# Tuning a minibinder against a protein tyrosine phosphatase

The most distinctive residue at this site is a phenylalanine on a loop of the target, a protein tyrosine phosphatase, with a proline on one side and a methionine on the other. The binder is a 70-residue minibinder that lays two helices across this region. None of these binders has been made or assayed; structures and binding outcomes alike are computed.

Target sequence: MPPIRVLFVCAKNQWRSPTAAAIYQNDARLTVRSAGLSPQSRCVVSAKLLAWADLVMVMENRHAARLRERFRAEMELPEIVSLDIPDDFPFMDATLIDLLRSAVEIQLDDWLAS

Starting binder: LSPEEFQRLLQARYEAFMELRALRRAASGDDDDDEEEEEAEFRAFLSLMNTLYELYYNYYYNYVAPAAAQ

Co-folded model of the target and the binder:
């Protein structure tokens, strides 16, 4: 089975999405990238990135809404799911990592079952 | 090295990496080849950060935390 191409998205690509990418960087099930919605992001989400992704995992439902609003007229969007991770944590925070693993594994199980 | 101090070290490394990247990006401009190299560099950095995290907490929970309880 080829790896699932997962794009992690948050608002600024500063803490939550880079942490998610880091902890899954060497997972053979996935190929991961991260991006942000804000123009100040390290990597700003684009149609090219969305076309690359099999599955987009956003940190909050409002991020999913912003993605759909911005891109739905331009392209067919990949599946977008929300991990529901609050913006309360710095990069690689141990609690953040625990929350991310729990949420991502649920989404991967759901994706594989479908 | 406490978990709090370790967290601050990771944060400092991340901020330093991002500052250096911003400086290089300003100097090199808008080159598509640079974008792939920058993403590969970020990937390598993230892999290093995850490795450090796992090593620290594996060491901490197996050796430091039990010893500190005595």
């Amino acid at each position: 089975m080829p790896p699932i191409r997962v794009l992690f998205v948050c608002a600024k690509n500063q803490w939550r999405s880079p942490t998610a990418a880091a902890i899954y960087q060497n997972d053979a099930r996935l190929t991961v990238r991260s991006a942000g919605l804000s123009p100040q992001s390290r990597c700003v989400v684009s149609a090219k990135l969305l076309a690359w992704a099999d599955l987009v995992m956003v940190m909050e439902n409002r991020h999913a809404a912003r993605l759909r609003e911005r891109f739905r007229a331009e392209m067919e969007l990949p599946e977008i799911v929300s991990l529901d991770i609050p913006d309360d944590f710095p990069f690689m925070d141990a609690t953040l990592i625990d929350l991310l693993r729990s949420a991502v594994e649920i989404q991967l199980d759901d994706w594989l079952a479908s | 090295l406490s978990p709090e101090e370790f967290q601050r070290l990771l944060q400092a490394r991340y901020e330093a990496f991002m500052e250096l990247r911003a400086l290089r990006r300003a100097a090199s401009g808008d080159d598509d080849d640079d974008e792939e190299e920058e993403e590969a560099e970020f990937r390598a950095f993230l892999s290093l950060m995850n490795t450090l995290y796992e090593l620290y907490y594996n060491y901490y929970y197996n050796y430091v935390a039990p010893a500190a309880a005595q």

The starting binder is the current lead until a variant outperforms it. Substitutions always refer to binder residues.

## Trial 1: Phe42→Tyr

Phe42, on the binder's second helix, rests against the target's Pro18 and Arg42. The model suggests that Phe42→Tyr leaves affinity about where it was.

Tyrosine keeps the contact with target Arg42 and adds a hydrogen bond to it, but leaves Pro18. Binder Tyr14 also loses target Gln14, so gains and losses may cancel. The lead stands.

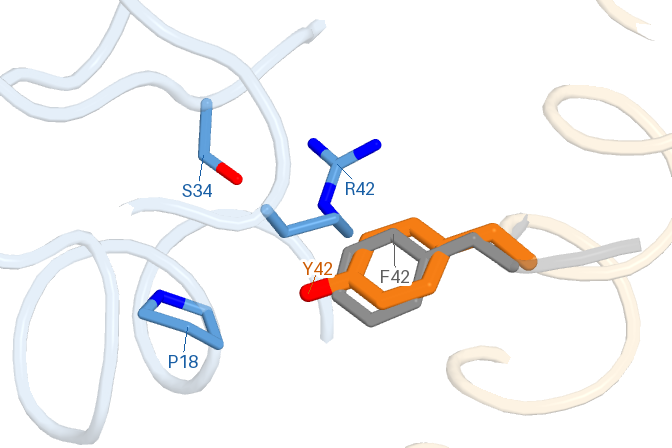
Phe42→Tyr beside target Pro18, Ser34 and Arg42, with the old side chain gray, the new one orange and target residues blue. Only one of the repeated predictions is pictured each time, with dashes for its possible hydrogen bonds; some don't hold up in repeat predictions, and the text doesn't count them.

## Trial 2: Asp33→Glu and Phe42→Tyr

Asp33 sits in the loop between the binder's helices without a lasting target contact, while Phe42 touches target Pro18 and Arg42. Given both substitutions, the binder is expected to bind much as before.

Tyr42 repeats its behavior, and Glu33 stays clear of the target, so lengthening this acid probably matters little. Neither is kept.

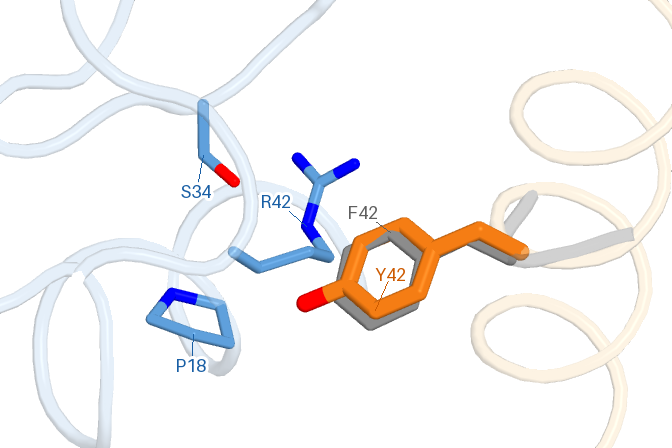
Phe42→Tyr with target Pro18, Ser34 and Arg42.

## Trial 3: Phe42→Tyr and Leu46→Glu

Along with Phe42, this trial changes Leu46, one helical turn away, which nestles against the target's Ala21, Ala22 and Phe91. Predicted binding after the pair: sharply reduced.

No reliable complex emerges. Since Tyr42 alone is neutral, Glu46 is the likely cause: a carboxylate among nonpolar groups gives up water and gets little back. The pair is dropped.

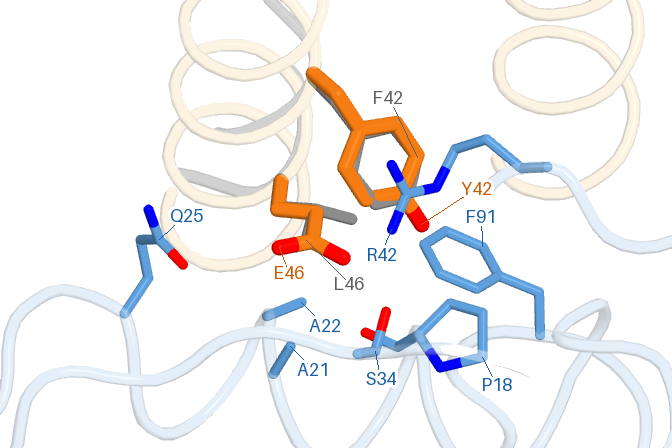
Leu46→Glu and Phe42→Tyr near target Pro18, Ala21, Ala22, Arg42 and Phe91.

## Trial 4: Leu10→Met

Leu10, on the first helix, leans on the target's Met92. Here's what Leu10→Met does in the model: it leaves affinity essentially unchanged.

Methionine makes the same contact, suggesting that either hydrophobic chain can serve. Leucine stays.

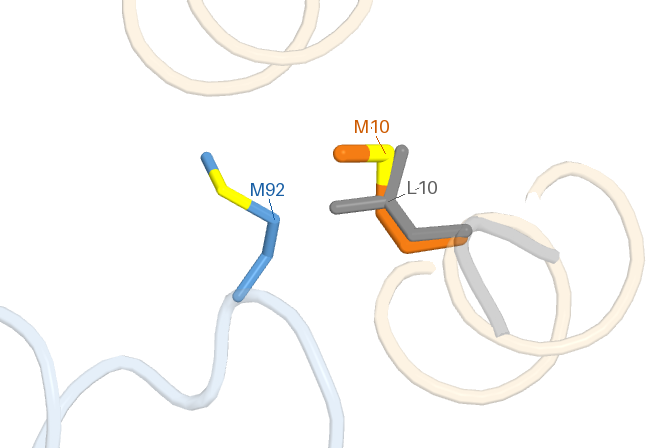
Leu10→Met next to target Met92.

## Trial 5: Gln7→Phe and Glu39→Arg

Gln7 touches target Pro90 and hydrogen-bonds to the backbone of target Phe91. Glu39, on the second helix, forms salt bridges with the target's Arg33 and Arg42. Engineered into the current lead, these substitutions are predicted to loosen binding greatly.

The model cannot place this variant with confidence. Phenylalanine's side chain cannot make that hydrogen bond, and arginine would face positive charges. Either could be responsible, and both are discarded.

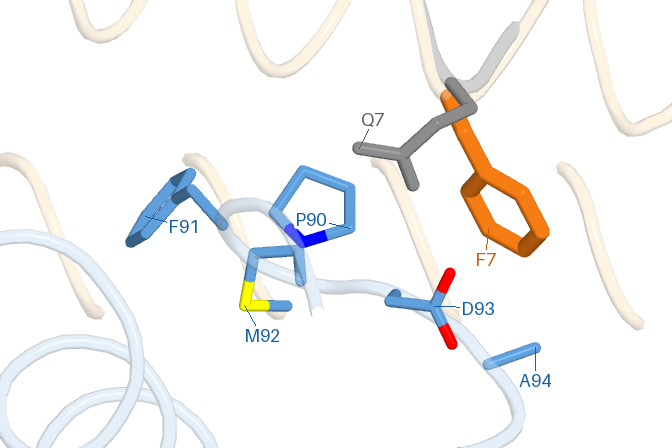
Gln7→Phe, overlaid on the earlier design's pose, near target Pro90, Phe91 and Met92.

## Trial 6: Arg21→Met, Phe42→Tyr and Arg43→Ser

Binder Arg21, on the first helix, hydrogen-bonds to the backbone of target Arg42, bringing two positive charges close together. Phe42 touches target Pro18 and Arg42, and Arg43 lies against target Gln25. The model suggests that these substitutions raise affinity.

Met21 has no persistent contact, Tyr42 rests on target Arg42, and Ser43 only grazes Gln25. Elsewhere, binder Glu15 and Asn50 reach target Trp15 and Ile23, respectively, while Tyr14 leaves Gln14. Less charge repulsion is a plausible explanation, though no trial isolates it. This variant becomes the current lead.

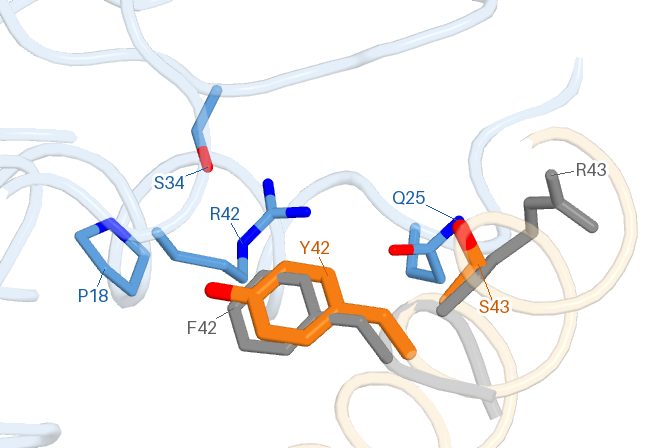
Phe42→Tyr and Arg43→Ser with target Pro18, Gln25, Ser34 and Arg42.

## Trial 7: Ala26→Gly, Glu39→Asp and Ser47→Gln

Ala26, in the first helix, has no regular target contact. Glu39 lies along target Arg33 and pairs with both arginines, while Ser47 touches target Gln25 and hydrogen-bonds to Asn26. With all three substituted, the binder is predicted to bind worse.

Gln47 preserves serine's contacts, but Asp39 retains only the salt bridge to Arg33. The shorter acid may fit less well, and glycine may destabilize the helix. The lead is unchanged.

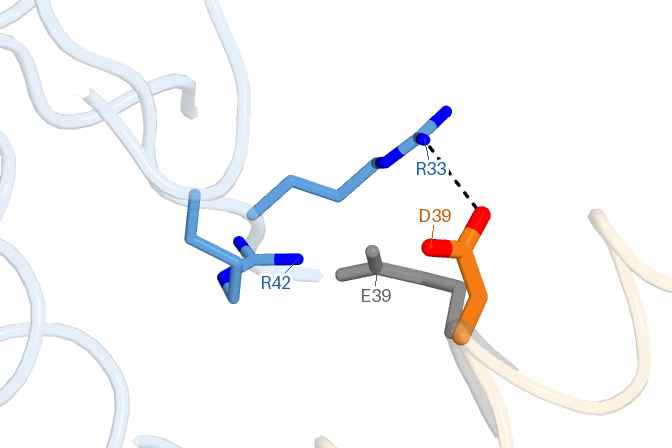
Glu39→Asp with target Arg33 and Arg42.

## Trial 8: Glu35→Asn, Tyr53→Glu and Glu54→Pro

On the second helix, Glu35 and Glu54 brush the target's Lys48 and Arg101, respectively. Tyr53 covers target Met92, Ala94 and Ile97. Binding after these substitutions, as modelled: greatly reduced.

Glu53 reaches only Met92, and Asn35 and Pro54 hold no contact. New interactions, including a salt bridge from binder Asp34 to target Lys48, do not compensate. Both an acid on a hydrophobic patch and a proline within a helix are plausible culprits. None is retained.

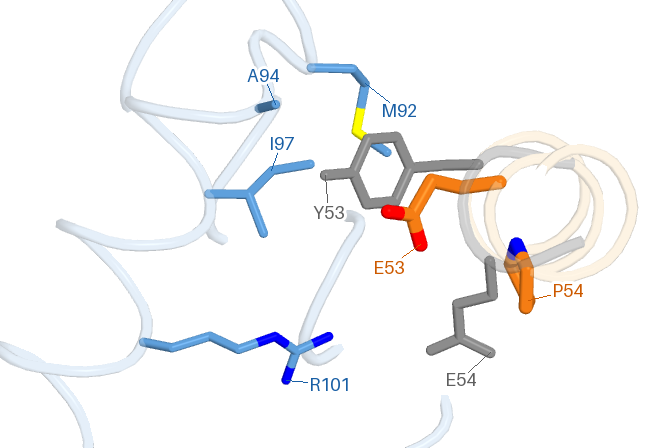
Tyr53→Glu and Glu54→Pro near target Met92, Ala94, Ile97 and Arg101.

## Trial 9: Tyr14→Phe, Glu39→Gln and Ser43→His

Tyr14, on the first helix, sits against the target's Trp15, Pro18 and Phe91. Glu39 bridges the target arginines, and Ser43 skims Gln25. Here's what the set is predicted to do: it lowers affinity.

Phe14 keeps tyrosine's contacts, and His43 gains hydrogen bonds to target Gln25 and the Val32 backbone. Gln39 still touches Arg33 but cannot form salt bridges, so the missing charge may outweigh those gains. The current lead holds.

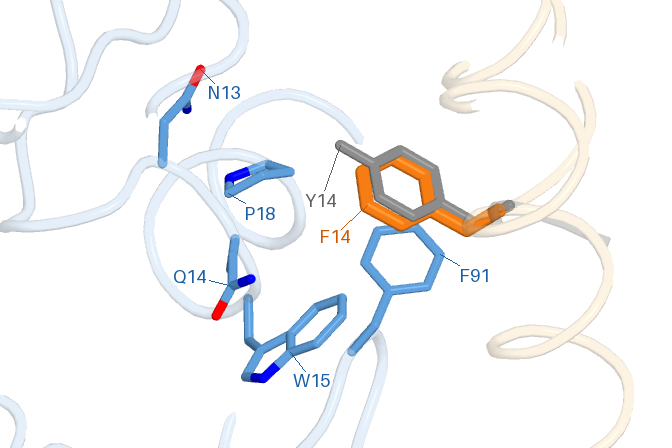
Tyr14→Phe among target Gln14, Trp15, Pro18 and Phe91.

## Trial 10: Gln11→His, Glu39→Leu and Tyr42→Lys

Gln11, on the first helix, touches target Trp15 and Phe91 and hydrogen-bonds to the latter's backbone. Glu39 and Tyr42 both engage target Arg42. Built into the current lead, the substitutions severely weaken predicted binding.

No trustworthy pose is found. Removing an acid while adding a lysine beside the target's arginines probably hurts, although His11 may contribute too. All are rejected.

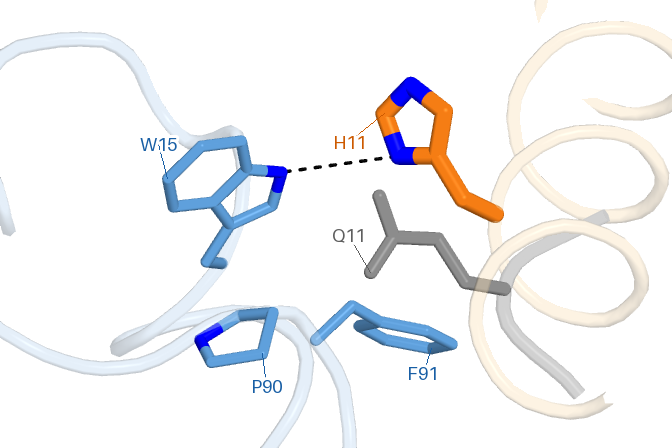
Gln11→His near target Trp15, Pro90 and Phe91.

## Trial 11: Glu35→Ala and Glu39→Asp

Glu35 makes glancing contact with target Lys48, and Glu39 pairs with target Arg33 and Arg42. The model suggests that these substitutions leave affinity lower than before.

Ala35 loses the lysine. This time Asp39 keeps both salt bridges, yet it again fails to lie snugly along Arg33. Glutamate's extra length may matter, as may the charge lost at position 35. Both glutamates stay.

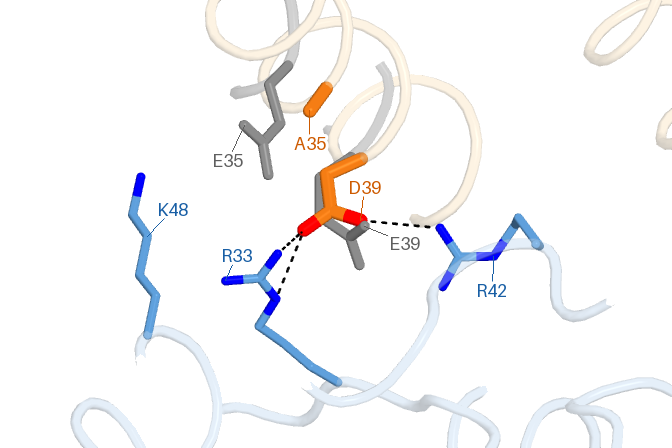
Glu39→Asp and Glu35→Ala with target Arg33, Arg42 and Lys48.

## Trial 12: Tyr42→Asn and Glu54→Gln

Tyr42 lies against target Arg42, and Glu54 only just reaches target Arg101. If the binder is given these substitutions, it is expected to bind less well.

The binder shifts, with Asn42 meeting target Arg33 and Gln54 grazing Asn26. Binder Phe45 moves onto target Pro18 and Arg42, while Glu39 loses its bridge to Arg42 and Leu46 leaves target Ala21. The ring at binder position 42 may help hold the helix in place. This variant is set aside.

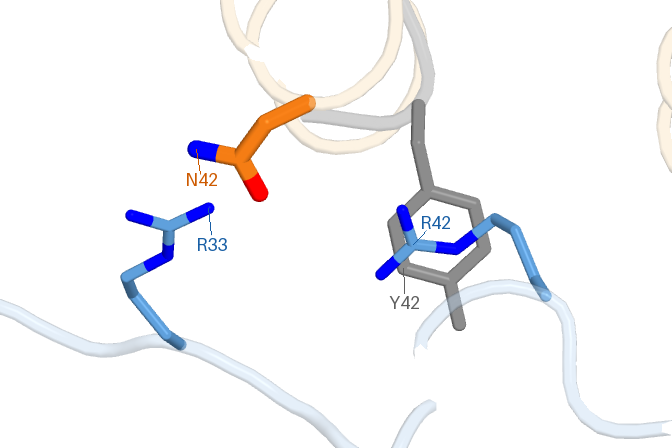
Tyr42→Asn near target Arg33 and Arg42, with the old binder overlaid on the new pose.

## Trial 13: Ala65→Leu

Ala65 sits late in the second helix, with no stable target contact. Computed binding after Ala65→Leu: improved.

Leucine does not engage the target either, so the contacts leave this gain unexplained. The variant becomes the current lead.

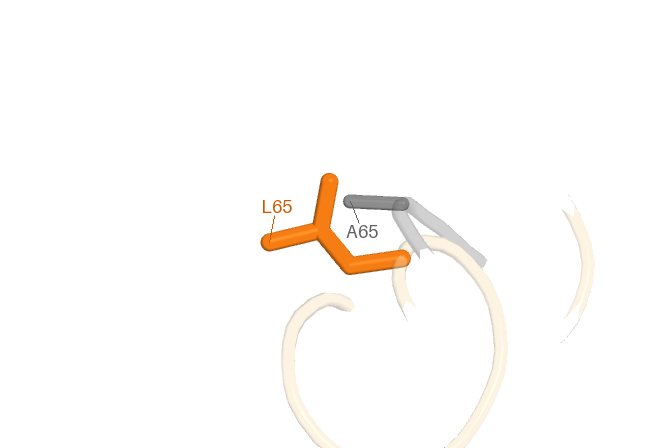
Ala65→Leu, with no target residue close enough to draw.

## Trial 14: Leu46→Lys and Asn50→Ser

Leu46 sits on target Ala21, Ala22 and Phe91, and Asn50, a turn along, touches target Ala22 and Ile23. Here's what the pair does in the prediction: it cuts affinity drastically.

The model offers no dependable pose. Together with Glu46 earlier, this suggests that the patch tolerates neither charge, although Ser50 may share the blame. The lead is kept.

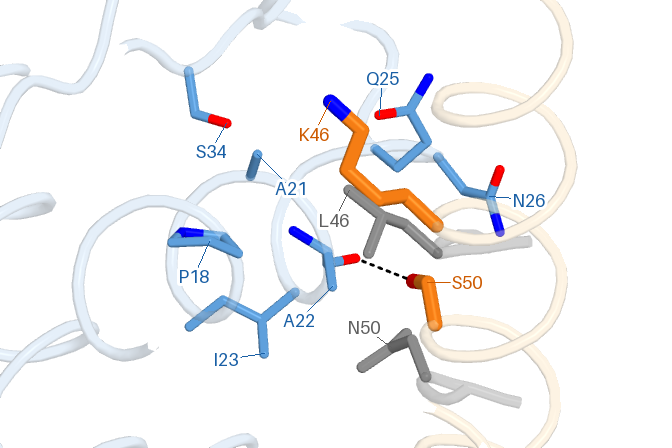
Leu46→Lys and Asn50→Ser near target Ala21, Ala22 and Ile23.

## Trial 15: Tyr14→His and Met18→Leu

Tyr14 contacts target Trp15, Pro18 and Phe91, while Met18, a turn further on, touches target Arg42. Introduced into the current lead, these substitutions are predicted to tighten binding.

His14 keeps Pro18 and Phe91, trades Trp15 for Gln14, and hydrogen-bonds to the Gln14 backbone. Leu18 stays on target Arg42, joined by Met21. Binder Gln11 and Glu15 both leave Trp15, and Gln11 loses its hydrogen bond to Phe91. The smaller polar ring may seat the helix better, but its effect cannot be separated from leucine's. Both are carried forward.

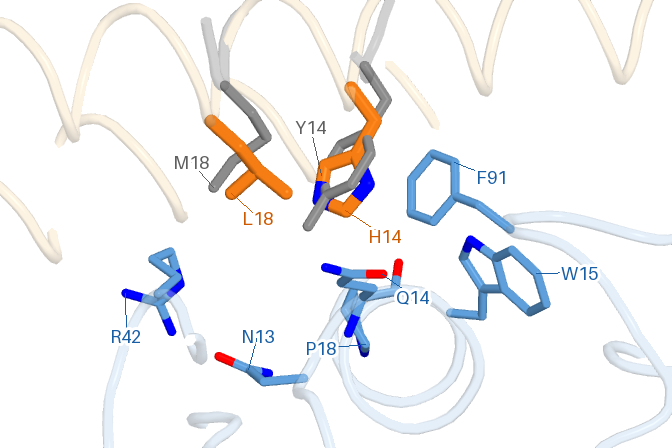
Tyr14→His and Met18→Leu with target Gln14, Trp15, Pro18, Arg42 and Phe91.

## Trial 16: Leu20→Met, Asp32→Glu and Leu55→Ala

Leu20 in the first helix, Asp32 in the loop and Leu55 in the second helix all lack sustained target contacts. The model suggests that substituting them leaves affinity roughly where it was.

The replacements also stay off the target, which probably explains the indifference. None is adopted.

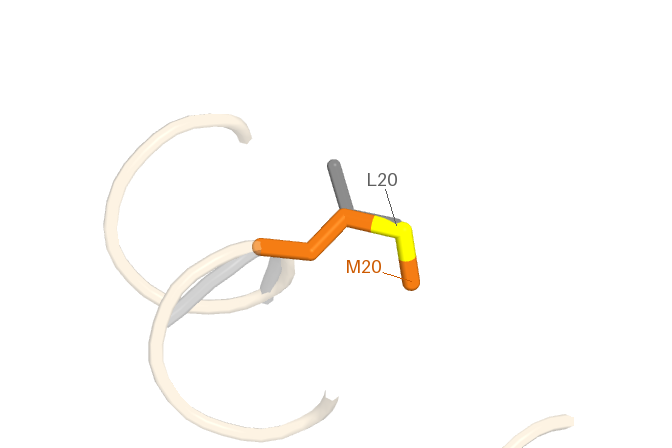
Leu20→Met, with no target residue within drawing range.

## The resulting design

The best design comes from trial 15 and carries Tyr14→His, Met18→Leu, Arg21→Met, Phe42→Tyr, Arg43→Ser and Ala65→Leu. It is predicted to bind far better than the starting binder, with a confidently modelled interface.

Final binder: LSPEEFQRLLQARHEAFLELMALRRAASGDDDDDEEEEEAEYSAFLSLMNTLYELYYNYYYNYVLPAAAQ

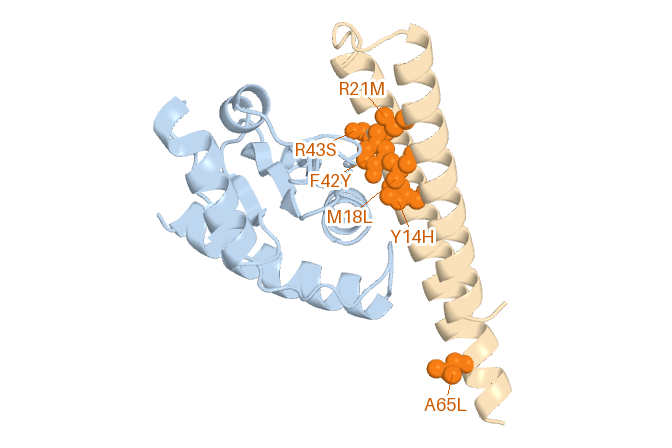
The final complex, with the target pale blue, the binder pale orange and side chains that differ from the start as orange spheres.

## What this target wants

The predictions favor hydrophobic cover for the target's Phe91 and its surroundings. Binder Leu46 spans Ala21, Ala22 and Phe91, with Met49 also on Phe91. Tyr53 covers Met92, Ala94 and Ile97, and leucine or methionine at position 10 meets Met92.

Around the target's Arg33, Arg42 and Lys48, they favor glutamates at binder positions 35 and 39, an aromatic ring at 42, and nonpolar chains at 18 and 21. Every variant replacing Glu39 fares worse in the model, though always with other substitutions present.

Polar binder residues complete the modelled interface: Gln7 and His14 hydrogen-bond to the target backbone at Phe91 and Gln14, while Ser43 and Ser47 hydrogen-bond to target Gln25 and Asn26.

The predictions argue against charge at binder positions 46 and 53, proline within the second helix, and added positive charge facing the target's arginines. That last preference is not absolute, since binder Arg25 lies close to target Arg42 in the final model.